The starting design is an antibody Fv directed at an archaeal ribonuclease P protein component 1. In its model, both chains gather around a short helical turn and the neighbouring strands of the target.

Target sequence: MNVNKRKIKWLKRSALKHEIIGKRIEVIDSSCPHYVGIKGIVIDETKNTLKIRCEDGHDRIVPKRSCKFRMWINDEVFVEFNGIEINYRPHERITKSRWV

Starting design: VH: EVKLHQSGAELVNPGASVKISCKAPGYTYSNNNMEWVKQRPGHGLEWIGEINTKNGKTNYNEKFKDKATFTADTSSNTAYMQLSSLTSDDSAVYYCAKAGLSYWGQGTTVTVSS VL: DIELTQSPSSMYASLGERVTITCKASQDIDKFLNWFQQKPGKSPKTLIYHANQLGDGVPSRFSGSGSGQDYSLIISSLEFEDMGIYYCLQLLSSVATFGGGTKLELK

Folding the sequences together gives this model.
């Protein structure tokens, strides 16, 4: 693994070990295409779902397991991940990351 | 409030084709797939399929795979559905919708003359 | 395809009455079920999303419940403006499917 691939992998792991409520996110691919293109701010998370407040003012709930996400760390930097990678209860995902 | 605007009613002959347009505001056009729904009196709602307005990828209900063709024109923020080889069974109100069927156009009535 | 069986197909109810409409899925859809209202000559309007989440601007007399394969829409006290057709919709599979609809009429 070259330095750039290792840095990108570390950035994604670090980002996914922290609270994602408040982050800007987009569904970029899904086995359920109805969800593709939903984007906004994460306002709630369960084991299996994310609730996204979209720019149109509507809240939408998307399945983690079937979706691939793009999540912005800041205005210019984002990470991409499959929702299966975060298919845990929020406190379990965050609590584990704090040990690392 | 997001408004999807569809083209007007169509009266067409059997065997002809019709092309229905659906225009979205620019800020919503590229955010989600455009979806299409058929409603016949007494038959409820049927999902026809969807098109990704960014890359043109389509997903059709198998029932409509040989009937409907989706296209999209990003420069005009307009999506299209063409219905081909029209029969009386194709007489219906057709809706476009976005954001997982959360926003709906006003509907386009297609009447196929007998 | 995931089939949705909606019951009843039509019903009469009085103002102030509690109304319950059911939707049964052919397989577990994990609460990815929406409820829509359609008034005559109008486009469908979302009432409930994700089985039990109230849509924006929807009166609190509407509620949804259920999980797995069995879902319900409840109107706690029927008002005149609630007349119309109600549909359930699943969005778990790549092919979206609707229930057959429930026509709600004033008794």
């Amino acid at each position: 693994m070259n330095v750039n691939k290792r840095k990108i992998k570390w950035l994604k792991r670090s980002a996914l070990k922290h609270e994602i409520i408040g982050k800007r996110i987009e569904v970029i691919d899904s086995s359920c295409p109805h969800y593709v293109g939903i984007k906004g701010i994460v306002i709630d998370e369960t084991k299996n779902t994310l609730k996204i407040r979209c720019e149109d003012g509507h809240d939408r709930i998307v399945p983690k397991r079937s979706c691939k996400f793009r999540m912005w760390i800041n205005d210019e930097v984002f990470v991409e991940f499959n929702g299966i990678e975060i298919n845990y209860r929020p406190h379990e995902r965050i609590t584990k990351s704090r040990w690392v | 409030e997001v408004k999807l605007h569809q083209s007007g009613a169509e009266l067409v002959n059997p065997g002809a084709s019709v092309k229905i347009s659906c225009k979205a505001p620019g800020y919503t056009y590229s955010n989600n797939n455009m979806e299409w729904v058929k409603q016949r009196p007494g038959h409820g709602l049927e999902w026809i399929g969807e098109i990704n307005t960014k890359n043109g990828k389509t997903n059709y209900n198998e029932k409509f795979k040989d009937k409907a063709t989706f296209t999209a024109d990003t420069s005009s923020n307009t999506a299209y559905m063409q219905l081909s080889s029209l029969t009386s069974d194709d007489s219906a109100v057709y809706y476009c919708a976005k954001a997982g069927l959360s926003y709906w156009g006003q509907g386009t009535t297609v009447t196929v003359s007998s | 395809d995931i089939e949705l069986t909606q019951s009843p197909s039509s019903m009469y109810a009085s103002l102030g009455e509690r109304v319950t409409i059911t939707c049964k899925a052919s397989q577990d859809i994990d609460k990815f079920l929406n409820w829509f209202q359609q008034k005559p000559g109008k486009s469908p309007k979302t009432l409930i999303y994700h089985a039990n989440q109230l849509g924006d601007g929807v009166p609190s007399r509407f509620s949804g419940s259920g999980s797995g394969q069995d879902y319900s829409l409840i109107i706690s006290s029927l008002e005149f403006e609630d007349m119309g057709i109600y549909y359930c919709l699943q969005l778990l599979s790549s092919v979206a499917t609707f229930g057959g609809g429930t026509k709600l009429e004033l008794k």

Residues are numbered sequentially along each chain, without an antibody numbering scheme. All structures are computed, and every statement about binding rests on prediction rather than measurement.

Target His34 lies between the chains. Heavy Trp47, heavy Glu50 and light Leu91 pack against it, while heavy Glu35, heavy Glu50 and the backbones of light Ser93 and Ser94 hydrogen-bond to it. Nearby, heavy Tyr103 meets target Asp56 and His58, and light Phe32, Tyr49, His50 and Gln53 surround target Ile61. Each variant is made from, and compared with, the best design so far, which we call the template.

## Variant 1: heavy 100

In the heavy Gly100Lys variant, the predicted interaction with the target is weakened. Gly100, in CDR-H3, only grazes target His34, and with lysine there is no reliable model of the complex. A long, charged side chain may not fit so near the crowded histidine. The template is unchanged.

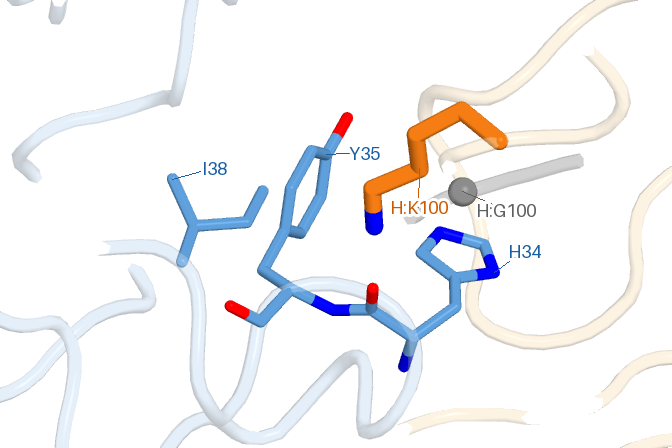
Heavy Gly100Lys near target His34, Tyr35 and Ile38, with the old side chain gray, the new one orange and target residues blue, as in all close-ups. The close-ups each come from a single predicted structure, whose polar contacts are dashed; the text follows the consensus of the predictions, so the two can differ.

## Variant 2: heavy 100, light 92 and 96

With heavy Gly100Lys, light Leu92Phe and light Ala96Pro, the binder is predicted to grip the target worse. In the template, light Leu92 brushes target Cys32, and the other two positions brush target His34. The variant cannot be placed with confidence and is dropped. Since the lysine is unfavorable by itself, we learn little about its companions.

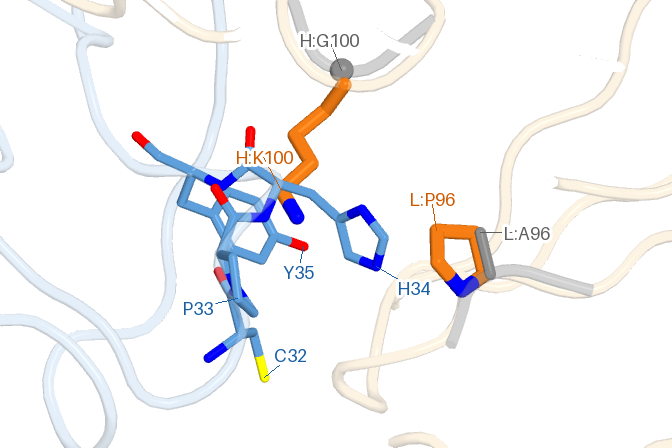
Heavy Gly100Lys and light Ala96Pro, laid onto the template's pose, with target Cys32, Pro33, His34 and Tyr35.

## Variant 3: light 94

Predicted affinity following light Ser94Ala turns out higher. This CDR-L3 residue hydrogen-bonds to target His34 through its backbone, so alanine keeps the bond. Elsewhere, heavy Asn33 loses its hydrogen bond to the backbone of target Pro33. The contacts do not explain the gain, although shedding a hydroxyl could lower the cost of excluding water here. This variant becomes the template.

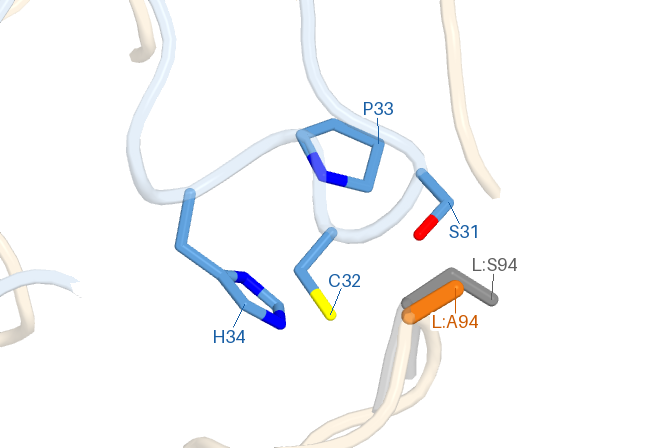
Light Ser94Ala beside target Ser31, Cys32, Pro33 and His34.

## Variant 4: light 55 and 94

In the calculation, light Gly55Ala together with light Ala94Ser appears to compromise binding. Position 55 has no steady target contact in either form. Serine at 94 keeps the backbone bond to target His34, and heavy Asn33 regains its bond to target Pro33. The result agrees with a preference for alanine at 94, though position 55 may contribute. We keep the template.

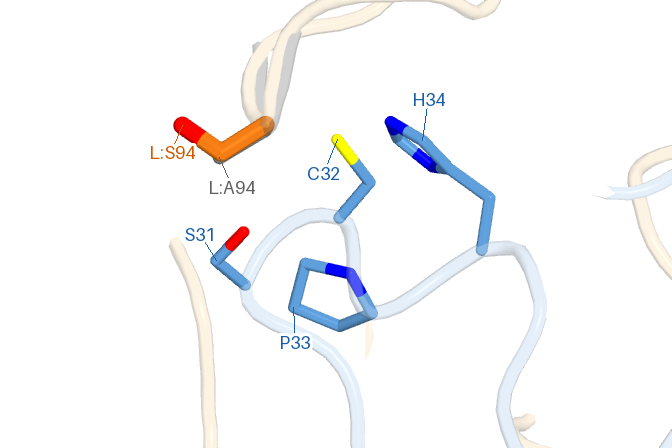
Light Ala94Ser beside target Ser31, Cys32, Pro33 and His34.

## Variant 5: heavy 31 and light 91

What is modeled here is heavy Asn31Ser with light Leu91Lys, and the pair appears to impair binding severely. In the template, heavy Asn31 hydrogen-bonds to the backbone of target His34. Light Leu91 packs on that histidine and bonds through its own backbone to target Tyr35. The variant has no dependable pose and is set aside. Burying a lysine could be costly, but either replacement might be responsible.

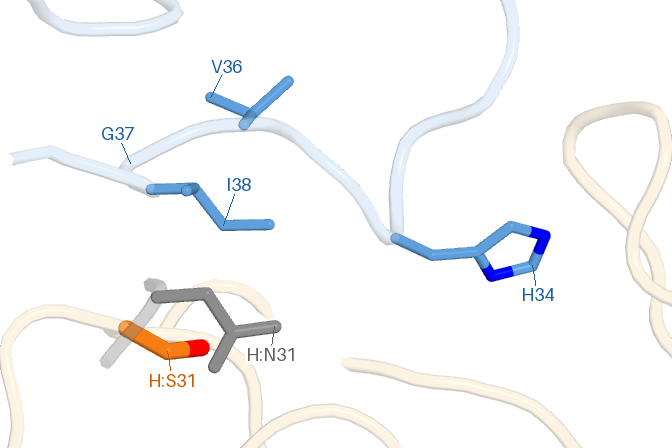
Heavy Asn31Ser, laid onto the template's pose, with target His34, Val36, Gly37 and Ile38.

## Variant 6: light 91

The light Leu91Glu variant is predicted to engage the target far less strongly than the template does. Again no trustworthy pose emerges, and this time one replacement is enough. Glutamate puts a carboxylate where leucine offers target His34 a nonpolar surface. With both charges faring badly, we infer that this position needs hydrophobic packing, and leucine stays.

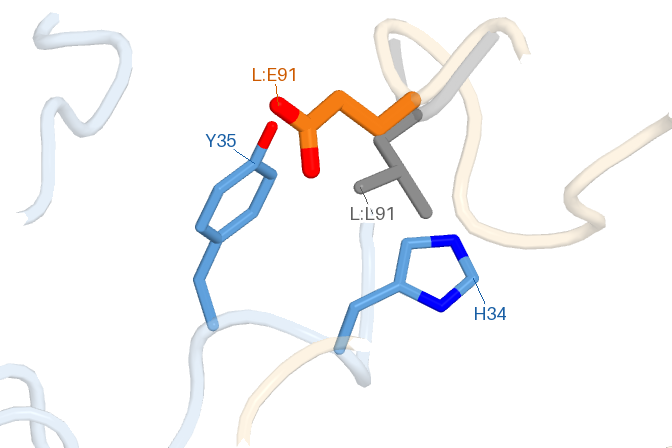
Light Leu91Glu, laid onto the template's pose, with target His34 and Tyr35.

## Variant 7: heavy 31

In the heavy Asn31Tyr variant, the predicted interaction is essentially preserved. The hydrogen bond to the backbone of target His34 goes, while the longer tyrosine packs on target Asp56 and Arg60 and hydrogen-bonds to the arginine. The new contacts seem to compensate for the old. The template keeps asparagine.

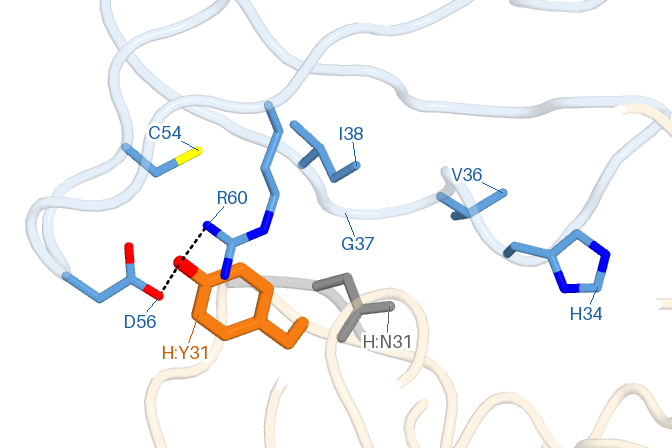
Heavy Asn31Tyr with target His34, Gly37, Asp56, Arg60 and their neighbours.

## Variant 8: light 30, 49 and 56

With light Asp30Asn, Tyr49His and Asp56Ser, the binder is expected to grip the target worse. Position 30 skims target Asn48 before and after. The smaller His49 scarcely reaches target Asp59 and Ile61, on which tyrosine packs, and Ser56 gives up the packing on target His58.

Light Phe32 also leaves target Ile61, although light Gln53 gains contact there and heavy Asn33 and Ser102 gain hydrogen bonds. Thinner packing along this strand is a plausible cause of the decline. None of the replacements is kept.

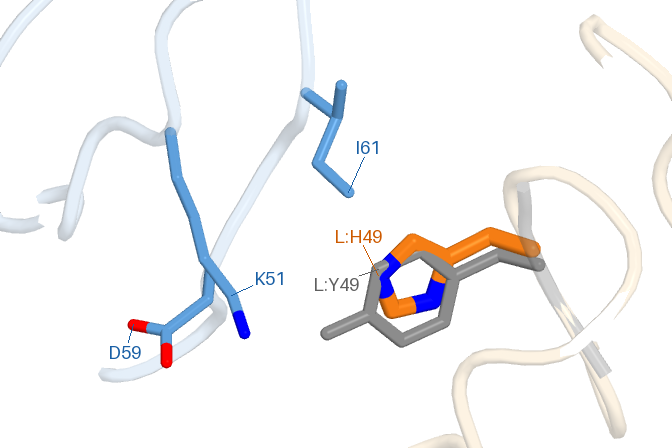
Light Tyr49His with target Lys51, Asp59 and Ile61.

## Variant 9: heavy 102 and light 92

Computed affinity following heavy Ser102Ala and light Leu92Phe turns out higher. Ser102 only brushes target Arg60, whereas alanine packs on target His58. Phe92, like the leucine, hardly touches target Cys32.

CDR-H1 also engages more: heavy Tyr27 packs on target Asp56, and heavy Asn32 and Asn33 hydrogen-bond to target Arg60 and Pro33, respectively. Light Phe32 loses target Thr49. A methyl group against a histidine ring is reasonable chemistry, but we cannot divide the credit. Both replacements enter the template.

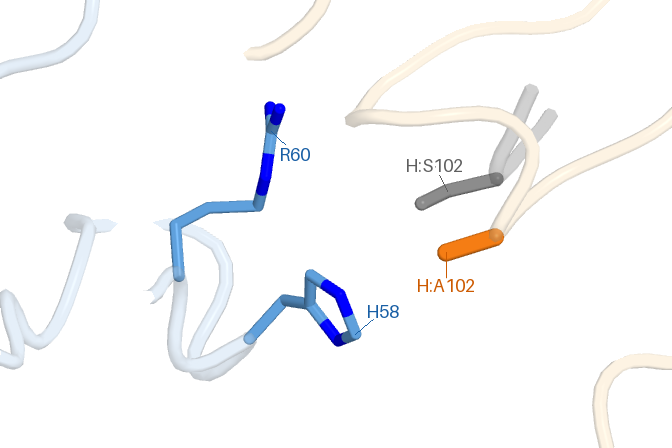
Heavy Ser102Ala with target His58 and Arg60.

## Variant 10: heavy 103 and light 91

By prediction, heavy Tyr103Leu with light Leu91Ser appears to compromise binding greatly. The first removes an aromatic ring that packs on target Asp56 and His58. The second shortens the side chain lying against target His34. No convincing pose remains, and the variant is discarded. This fits a need for nonpolar bulk at light 91, but leaves the tyrosine's own importance unresolved.

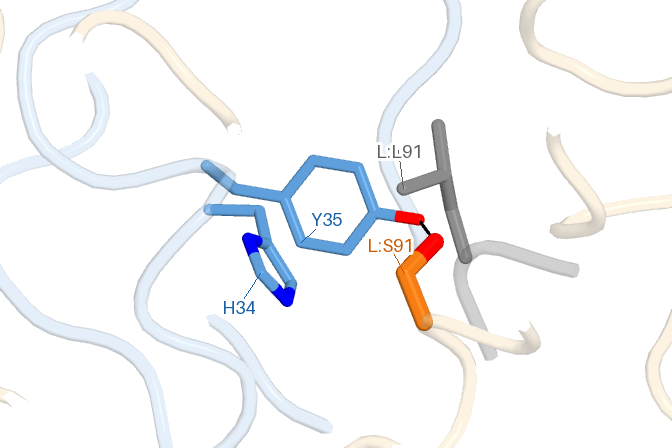
Light Leu91Ser with target His34 and Tyr35.

## Variant 11: heavy 59

Here we model heavy Asn59His, and it appears to impair binding. Both side chains pack on target Pro33, so the differences lie elsewhere. The hydrogen bond to target His34 passes from heavy Glu50 to heavy Glu35. Heavy Tyr27 loses target Asp56, heavy Asn32 trades its bond to target Arg60 for packing on Gly37, and light Tyr49 gains a bond to the backbone of target Asp59. The bulkier ring may shift the fit, but these exchanges give no clear explanation. Asparagine stays.

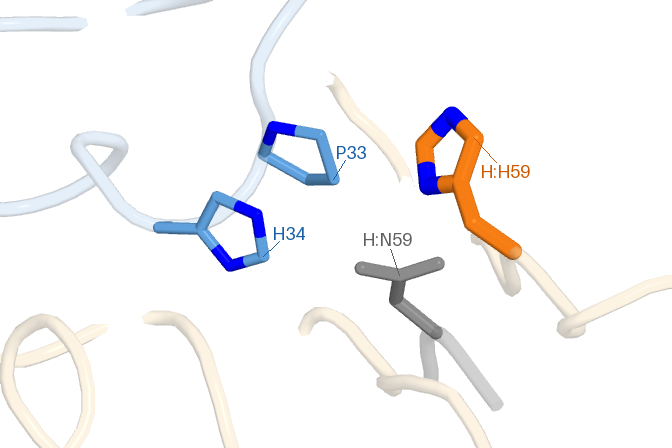
Heavy Asn59His with target Pro33 and His34.

## Variant 12: heavy 27, light 49 and 56

The variant with heavy Tyr27Phe, light Tyr49Trp and light Asp56Tyr is predicted to engage the target less strongly than the template does. Phe27 no longer holds target Asp56. Trp49 loses the packing on target Ile61 and only skims His58 and Asp59, while light Tyr56 does pack on target His58.

Heavy Asn31 and Glu35 gain contacts, but heavy Asn32, Asn59 and Ala102 lose some. Larger rings do not guarantee a closer fit, and the template stands.

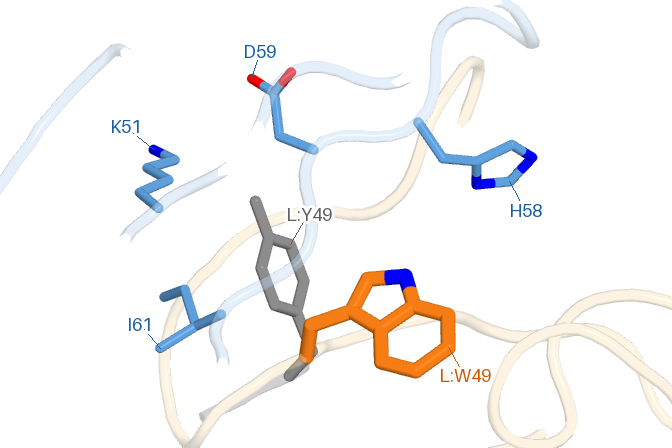
Light Tyr49Trp with target Lys51, His58, Asp59 and Ile61.

## Variant 13: heavy 33 and 99, light 93

In the variant with heavy Asn33Ser, heavy Ala99Gly and light Ser93Thr, the predicted interaction is strengthened. Ser33 and Thr93 lose their predecessors' hydrogen bonds to target Pro33 and His34, respectively. Gly99, however, forms a backbone hydrogen bond to target Arg60, which alanine only brushes in the template.

Heavy Tyr27 and Asn32 release target Asp56 and Arg60. In exchange, heavy Asn31 bonds to the backbone of target His34 and packs on Ile38, and heavy Asn32 pairs backbone to backbone with target Val36. Smaller side chains may let the heavy loops settle closer, though no replacement is isolated. All three are carried forward.

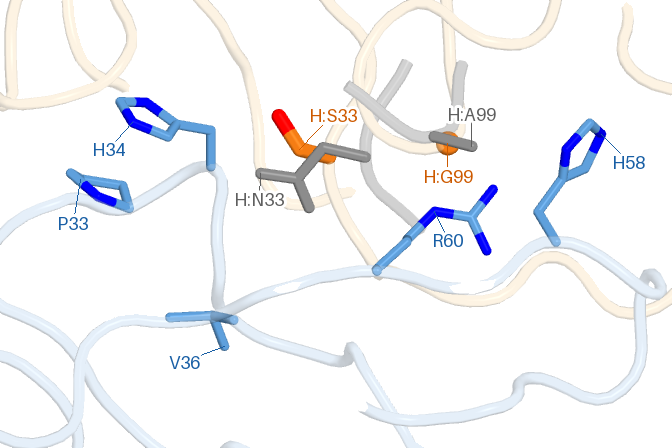
Heavy Asn33Ser and Ala99Gly with target Pro33, His34, Val36, His58 and Arg60.

## Variant 14: heavy 102 and light 94

With heavy Ala102Ser and light Ala94Gln, the binder is predicted to grip the target much worse. In this template both alanines make only glancing contacts. Ser102 loses touch with target His58, and Gln94 with target His34. Such small changes do not account for so large a drop, though both put polar groups at positions where alanine featured in earlier gains. The alanines remain.

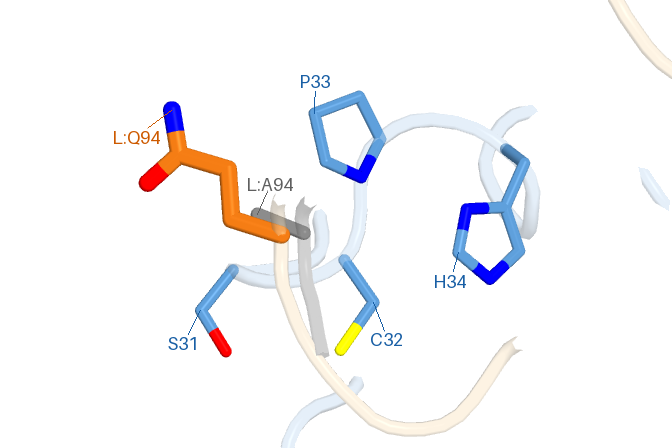
Light Ala94Gln beside target Ser31, Cys32, Pro33 and His34.

## Variant 15: heavy 31 and light 49

Modelled affinity following heavy Asn31Leu and light Tyr49Trp turns out far lower. Leucine packs on target Asp56, but gives up Ile38 and the hydrogen bond to the target His34 backbone. Neighbouring heavy Asn32 loses its hold on target Val36. Trp49 spreads over target Lys51, Asp59, Arg60 and Ile61, while light Gln53 loses its packing on that isoleucine.

Unlike tyrosine, leucine at heavy 31 cannot offer a substitute hydrogen bond, which may matter. Tryptophan may also be at fault, despite its broader contact. Neither is kept.

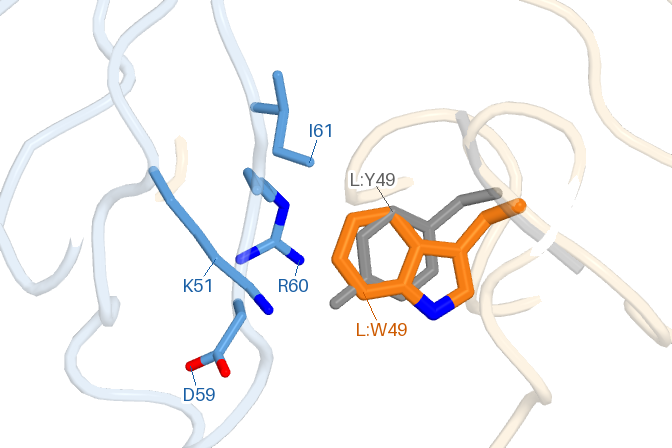
Light Tyr49Trp with target Lys51, Asp59, Arg60 and Ile61.

## Variant 16: heavy 30 and 50

In the calculation, heavy Ser30Gly with heavy Glu50Leu appears to boost binding. Position 30 stays in loose contact around target Gly37, Asp56 and Arg60. Leu50 retains the packing on target Pro33 and His34 but gives up glutamate's hydrogen bonds to the histidine.

Heavy Glu35 now bonds to target His34, heavy Ser33 bonds to the backbone of target Pro33, and heavy Tyr29 packs on target Asp56, while heavy Asn31 leaves target Ile38. One carboxylate may be enough for the histidine, and glycine may help CDR-H1 adjust, but the effects are not separated. This variant becomes the template.

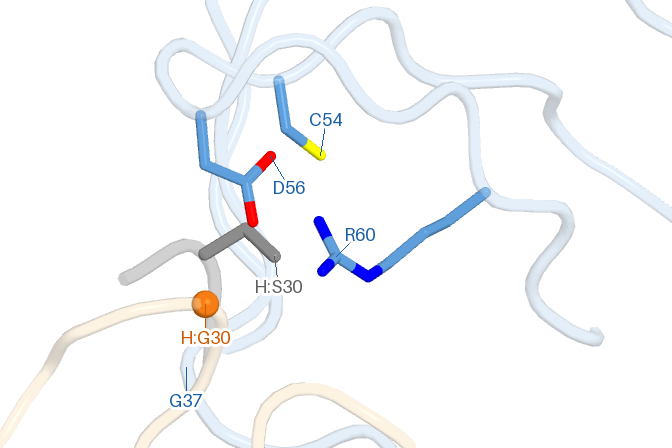
Heavy Ser30Gly with target Gly37, Cys54, Asp56 and Arg60.

## The resulting design

The best design overall is variant 16. It carries heavy Ser30Gly, Asn33Ser, Glu50Leu, Ala99Gly and Ser102Ala, with light Leu92Phe, Ser93Thr and Ser94Ala. It is predicted to bind far better than the start, and its interface is modelled with confidence.

Final design: VH: EVKLHQSGAELVNPGASVKISCKAPGYTYGNNSMEWVKQRPGHGLEWIGLINTKNGKTNYNEKFKDKATFTADTSSNTAYMQLSSLTSDDSAVYYCAKGGLAYWGQGTTVTVSS VL: DIELTQSPSSMYASLGERVTITCKASQDIDKFLNWFQQKPGKSPKTLIYHANQLGDGVPSRFSGSGSGQDYSLIISSLEFEDMGIYYCLQLFTAVATFGGGTKLELK

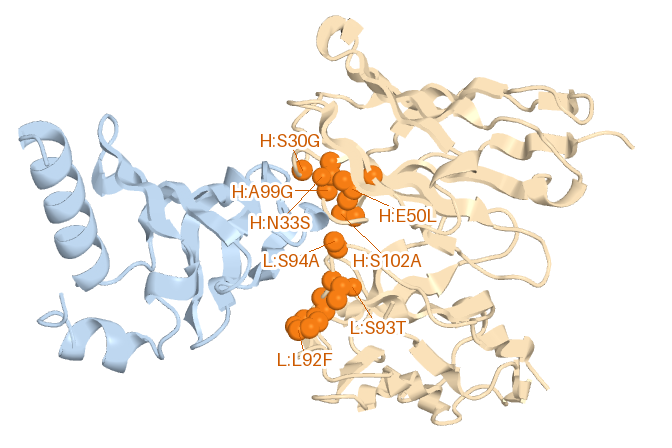
The whole final complex, with the target pale blue, the binder pale orange and side chains that differ from the start as orange spheres.

## What this target wants

The predictions favor a largely nonpolar enclosure for target Pro33 and His34, built from light Leu91, heavy Trp47 and heavy Leu50, with heavy Glu35 as a polar partner and heavy Asn59 against the proline. Main-chain hydrogen bonds secure the surroundings, involving heavy Asn31, Asn32, Ser33 and Gly99 and light Leu91, Thr93 and Ala94. Along the adjacent surface, heavy Tyr103 covers target Asp56 and His58, light Phe32 covers target Tyr35, and light Tyr49, His50 and Gln53 hold target Ile61.

Small residues are favored at light 94 and heavy 100. They also accompany gains at heavy 30, 33, 99 and 102, although only in combinations. Heavy 31 accepts asparagine or tyrosine, both able to hydrogen-bond.

The clearest things to avoid, according to the predictions, are glutamate at light 91, lysine at heavy 100 and histidine at heavy 59. Lysine or serine at light 91, glutamine at light 94, and histidine or tryptophan at light 49 are also suspect, but each appears only alongside other replacements.